Biochemist: The target is a YkgJ family cysteine cluster protein from Geobacteraceae, with this sequence: MNDHQAWERGARLMAALHDRLPHGVRQQLGTVLADYRRHKGEMLALTLATGSGGICRACGGQCCQNGKYRFSGLDFLSLLEQQTPVPAPDFARKPFCPYGDADGCRMAAPFRPLDCVLFICDAIADRLEEPATHALARLEQELRQGVRRAEALLGQRLGQPLLLLAEHPDGTDLPRR

The starting design is a 63-residue minibinder: SLYHEFKDILSRLRPLVKEMGVDLDENDIRDVASYLVFLLLYPYTDAEKKAAIAKFYKKYKAQ

A model of the two together, with the target as the first chain:
Amino acid sequence: MNDHQAWERGARLMAALHDRLPHGVRQQLGTVLADYRRHKGEMLALTLATGSGGICRACGGQCCQNGKYRFSGLDFLSLLEQQTPVPAPDFARKPFCPYGDADGCRMAAPFRPLDCVLFICDAIADRLEEPATHALARLEQELRQGVRRAEALLGQRLGQPLLLLAEHPDGTDLPRR
Amino acid sequence: SLYHEFKDILSRLRPLVKEMGVDLDENDIRDVASYLVFLLLYPYTDAEKKAAIAKFYKKYKAQ
Repeated sequence: MNDHQAWERGARLMAALHDRLPHGVRQQLGTVLADYRRHKGEMLALTLATGSGGICRACGGQCCQNGKYRFSGLDFLSLLEQQTPVPAPDFARKPFCPYGDADGCRMAAPFRPLDCVLFICDAIADRLEEPATHALARLEQELRQGVRRAEALLGQRLGQPLLLLAEHPDGTDLPRR
Repeated sequence: SLYHEFKDILSRLRPLVKEMGVDLDENDIRDVASYLVFLLLYPYTDAEKKAAIAKFYKKYKAQ
């Protein structure tokens, strides 16, 4: 199974999961995902304040290379729940991120994968002052708790890469993050 | 951090790819590193790393 086929299968699995959710569970998931998107926005704002846009432009998005495993099942559900079109990945762009283009990341900030938000290189980390470092640590805890809450609600692993759902549909044999 | 874990895994994969004699380029090795760090398999023994290398060799280079 190639990457496009694995992605489409993972997307179909998550869409089917979402479609069969009871109304009450879907409402609770919506609350969890709203906090998830908000906390990601707060975290990105802290890293952007270091001038990360310029840093990443100068390095050519080196940390975004081979980013295909960062887009999770939960990240897909976040887009689906908001009825936001999922950017079509281009796996032929390797080594560049399949969700990027010449202008940068095609995902709006609230929808960027959690693992991209948490993937802070040394050039950015070295510009963080202590209050920002503490805020990022708290936000990371909140974000990881949000993943656990969503997984408990749906009874399924959601924090794993969308590409791997075709191989491990429930993720029972995978270690927890 | 995920960044440091990724760099560490990547540095440890390069000599194993060479030892195994598999034809994976740096971009393919980075895919193996991404798979390992974002899947978070425990523990990362040499056998587990070699199994991941073989998986990606089969996927990208062999039938």

Where does it sit?

Structural biologist: Its three helices meet a site made largely of loops, including target N66 to R70, K94, D115 to D122, and the region around L164. All structures and outcomes here are computed predictions, not laboratory measurements.

Biochemist: Binder L39, in helix 2, rests against target L164. Should I prioritize L39->Q when choosing which binders to make?

Structural biologist: Yes, predicted binding rises sharply, and this variant becomes the incumbent, the design to beat. Glutamine keeps target L164 and also reaches P161. A polar tip may suit this spot better than leucine's oily one, though the contacts hardly explain so large a gain.

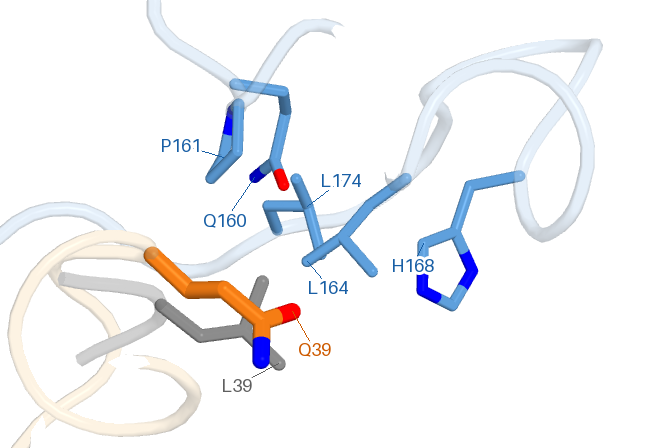
Binder L39->Q, with the old side chain gray, the new one orange, and target residues, including Q160, P161 and L164, blue. Dashes in these pictures mark polar contacts in a single prediction; the description keeps to bonds found in a majority of the models.

Biochemist: Binder F38, in helix 2, lies against target Y69, R70, D115 and F119. What does F38->I do to affinity?

Structural biologist: Lowers it, in the prediction. Isoleucine gains target P161 and a backbone hydrogen bond to R177, but loses R70 and F119. It probably cannot span the surface the ring covers.

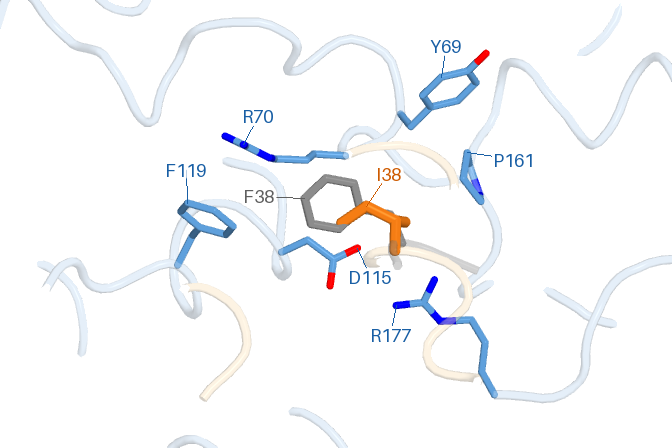
Binder F38->I among target Y69, R70, D115, F119, P161 and R177.

Biochemist: Binder S34, also in helix 2, hydrogen-bonds to the backbone of target N66. Is S34->H worse at binding than the incumbent?

Structural biologist: Yes, it is predicted to be far worse. Histidine only grazes the target and loses that bond, while binder N27 and R30 lose their own hydrogen bonds to target N66. The ring seems too bulky for such a close approach.

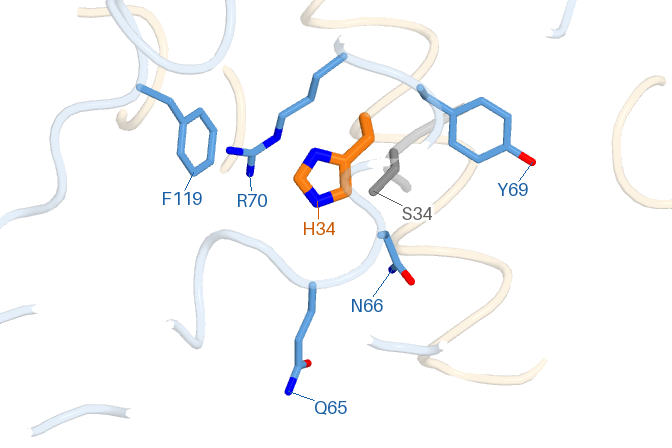
Binder S34->H beside target Q65, N66, R70 and F119.

Biochemist: In helix 3, binder Y60 hydrogen-bonds to target K68. Should I prioritize Y60->H?

Structural biologist: No, deprioritize it; modelled binding falls. Histidine makes no lasting contact with the target, probably because it cannot reach as far as tyrosine's hydroxyl.

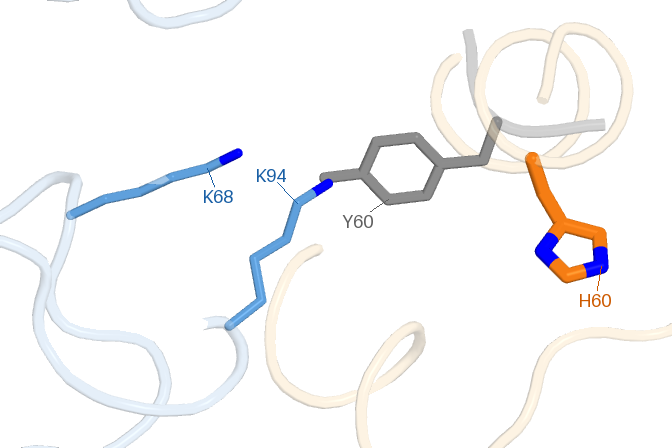
Binder Y60->H with target K68 and K94.

Biochemist: Binder Y3, in helix 1, nestles against target C63, F119, I120, C121 and D122. What does Y3->K do to affinity?

Structural biologist: It lowers predicted affinity greatly. The variant cannot be placed reliably on the target, so its contacts are unknown. A charged, flexible lysine is presumably a poor substitute for a broad ring on this mostly nonpolar patch.

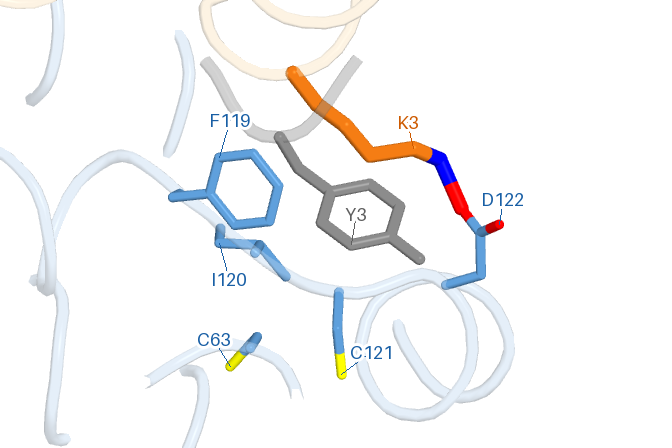
Binder Y3->K with target C63 and F119 through D122.

Biochemist: Binder Y35, in helix 2, touches target Y69 and L164. Does Y35->L bind worse than the incumbent?

Structural biologist: Yes, much worse in the prediction. Leucine still touches both, although binder F56 loses target Y69. The tyrosine ring may organize a small aromatic cluster, but the contacts only partly explain the drop.

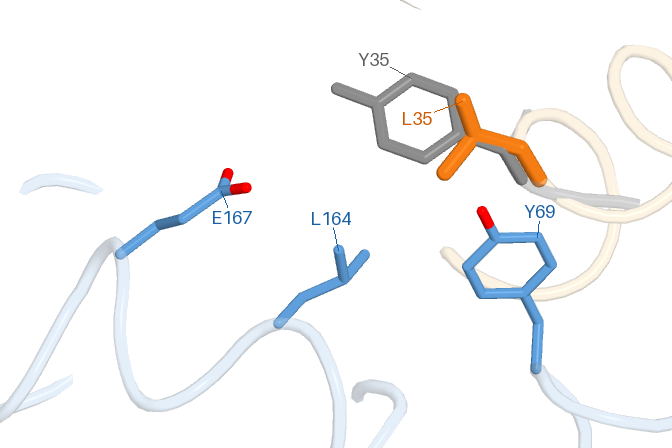
Binder Y35->L near target Y69, L164 and E167.

Biochemist: Binder H4, in helix 1, hydrogen-bonds to target D122. Is H4->D one to prioritize?

Structural biologist: No, computed binding falls steeply. Two negative charges now sit close together where the hydrogen bond was, and they likely repel. Binder Y3 also loses target C63, and binder N27 its backbone hydrogen bond to target N66.

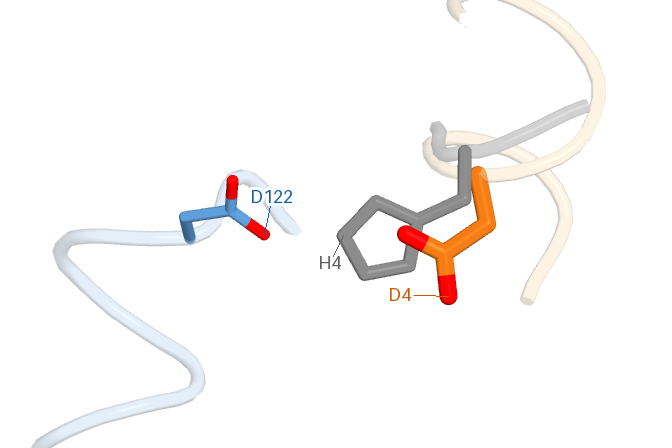
Binder H4->D beside target D122.

Biochemist: Back to binder F38, on target Y69, R70, D115 and F119. How does F38->R affect affinity?

Structural biologist: It is expected to lower it. Arginine forms salt bridges with target D75 and D115 and hydrogen bonds to S72 and the G159 backbone, but leaves Y69 and F119. The new polar bonds apparently cannot repay the lost aromatic packing, perhaps because charged groups must shed water to form them.

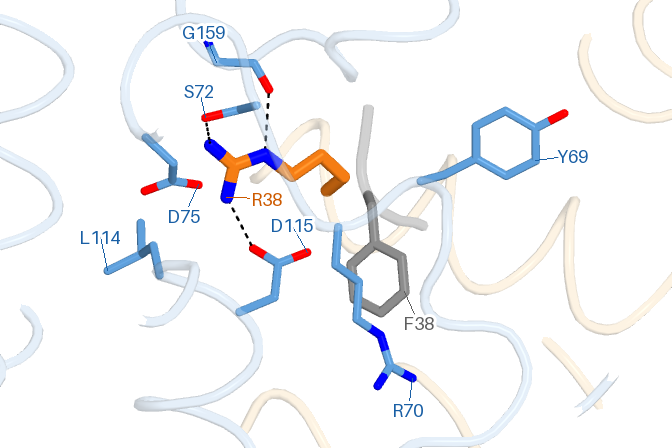
Binder F38->R among target Y69, R70, S72, D75, D115 and G159.

Biochemist: Binder L2, in helix 1, sits against target D115, L118 and F119. Is L2->Y a worse binder than the incumbent?

Structural biologist: Yes, by a wide predicted margin. No dependable arrangement of the complex emerges, so I can only suggest that tyrosine is too large for the space leucine fills.

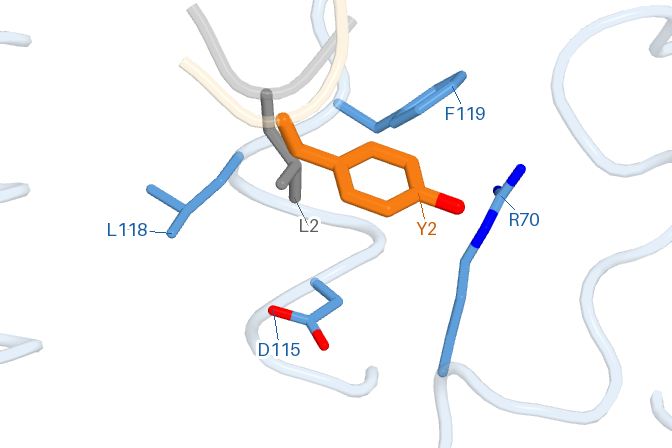
Binder L2->Y laid onto the earlier design's pose, with target R70, D115, L118 and F119.

Biochemist: Binder S34 again, with its hydrogen bond to the target N66 backbone. Should S34->M be a priority?

Structural biologist: No, predicted binding drops heavily, and the binder's placement is again uncertain. Methionine, like histidine, is larger than serine and lacks its hydroxyl, suggesting that this position needs a small hydrogen-bond donor.

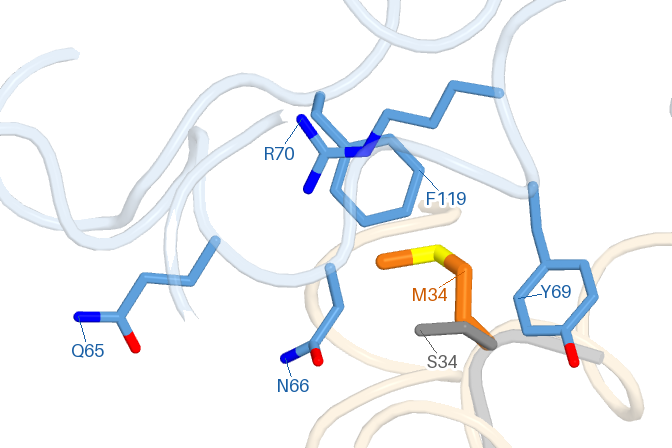
Binder S34->M with target Q65, N66, Y69, R70 and F119.

Biochemist: Binder L40, in the loop after helix 2, only brushes target R144 and P175. What does L40->G do to affinity?

Structural biologist: Raises it, as modelled, so the incumbent now carries both L39->Q and L40->G. Glycine has no consistent target contact, so contacts don't explain the gain. Its backbone freedom may let the loop settle more comfortably.

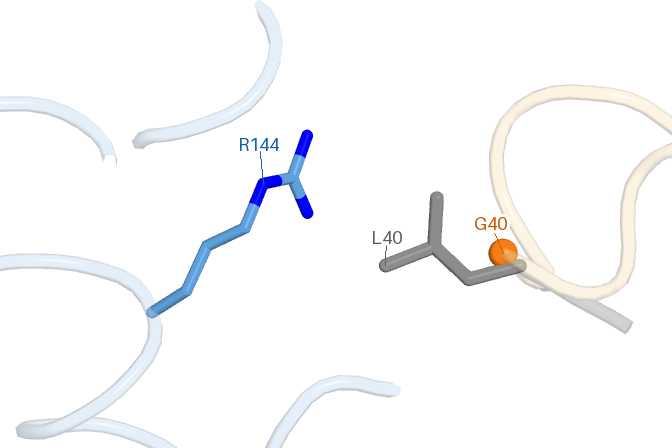
Binder L40->G with target R144.

Biochemist: And glycine in place of binder F38, whose ring meets target Y69, R70, D115 and F119? Is F38->G worse than the new incumbent?

Structural biologist: Yes, its computed binding is far weaker. Only glancing contacts with target Y69 and P161 remain at that position. Removing the whole side chain probably leaves a hole in the interface.

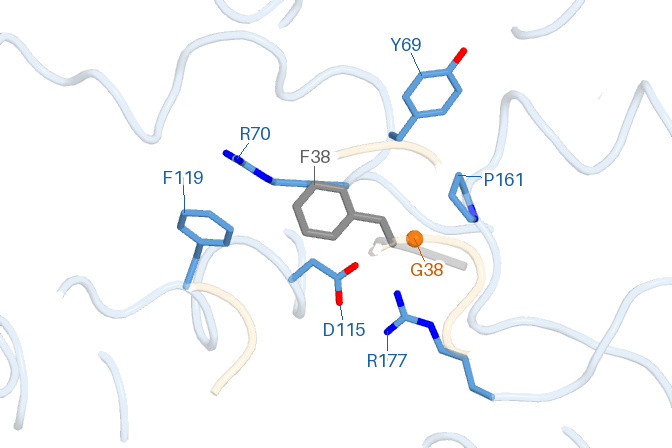
Binder F38->G among target Y69, R70, D115, F119 and P161.

Biochemist: Binder K55, in helix 3, forms a salt bridge with target E167. Should I prioritize K55->Y?

Structural biologist: No particular reason to; predicted binding is about the same, and the incumbent keeps its lysine. Tyrosine trades the salt bridge for packing against target L174, while contacts elsewhere shift both ways. The gains and losses may simply cancel.

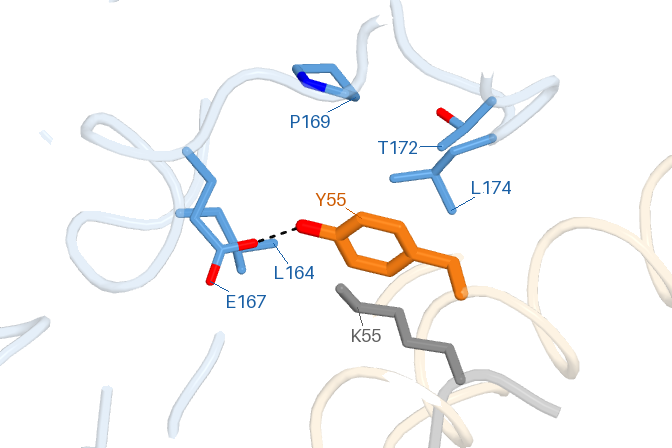
Binder K55->Y near target L164, E167 and L174.

Biochemist: Returning to binder Y3, which covers target C63 and F119 through D122, what does Y3->L do to affinity?

Structural biologist: Lowers it, by the prediction. Leucine retains target F119, C121 and D122 but misses C63 and I120, and binder H4 loses its hydrogen bond to target D122. A smaller nonpolar side chain seems to do part of the ring's job.

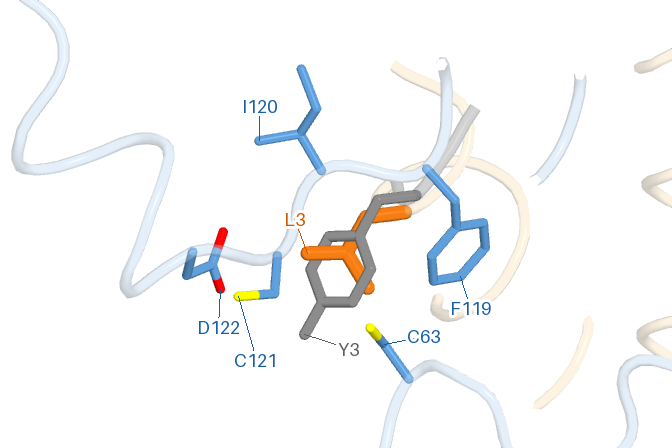
Binder Y3->L beside target C63 and F119 through D122.

Biochemist: What about F38->S, replacing the binder ring that touches target Y69, R70, D115 and F119? Is it worse than the incumbent?

Structural biologist: Yes, it is modelled to bind less well. Serine touches target Y69 and P161 but loses the other three. Isoleucine, arginine, glycine and serine all give up target F119, which suggests that phenylalanine's value lies in bridging it and Y69.

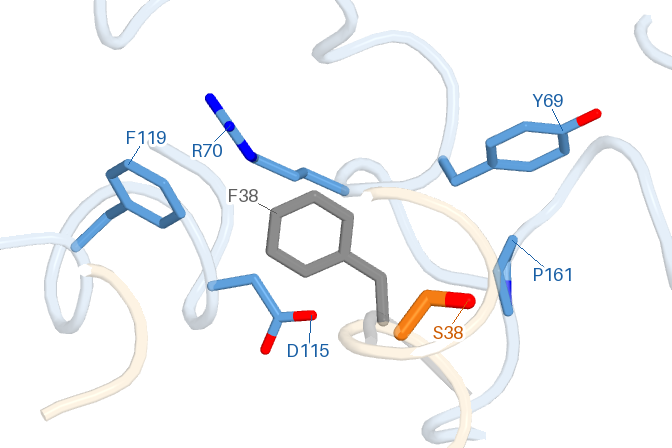
Binder F38->S with target Y69, R70, D115, F119 and P161.

Biochemist: At binder Y3, on that patch of target C63 and F119 through D122, should I prioritize Y3->M?

Structural biologist: No, expected binding falls. Methionine reaches target C63, F119 and C121 but not I120 or D122. Like leucine, it costs less than lysine, probably because it is nonpolar, yet it lacks tyrosine's breadth.

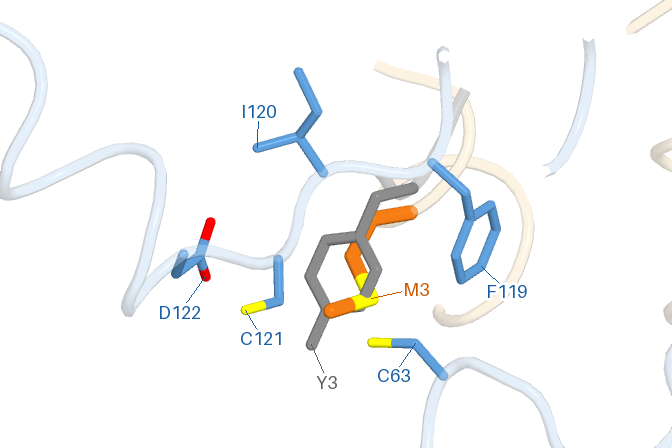
Binder Y3->M against target C63 and F119 through D122.

Biochemist: Which design comes out best overall?

Structural biologist: The one carrying L39->Q and L40->G, predicted to bind far better than the start, with a confidently modelled interface: SLYHEFKDILSRLRPLVKEMGVDLDENDIRDVASYLVFQGLYPYTDAEKKAAIAKFYKKYKAQ

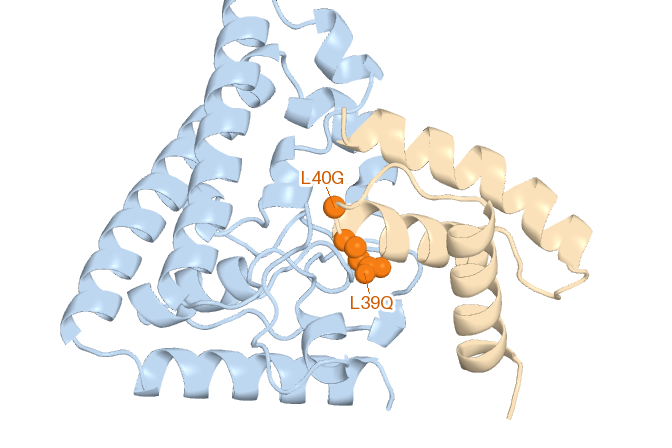
The whole final complex, with the target pale blue, the binder pale orange, and the changes L39->Q and L40->G as orange spheres.

Biochemist: So what does this target want from a binder?

Structural biologist: In helix 1, the predictions favor leucine at binder position 2 and tyrosine at 3, both against target F119, and a hydrogen-bonding histidine at 4 facing target D122. In helix 2, they favor a small serine at 34 for the target N66 backbone, aromatic rings at 35 and 38 around target Y69, and glutamine over leucine at 39. Glycine is preferred to leucine at loop position 40. In helix 3, tyrosine at 60 reaches target K68, while 55 accepts lysine or tyrosine.

They argue against extra bulk at binder positions 2 and 34, lysine at 3, a negative charge beside target D122, a shorter side chain at 60, and giving up the rings at 3, 35 or 38, even when the replacement offers new polar bonds.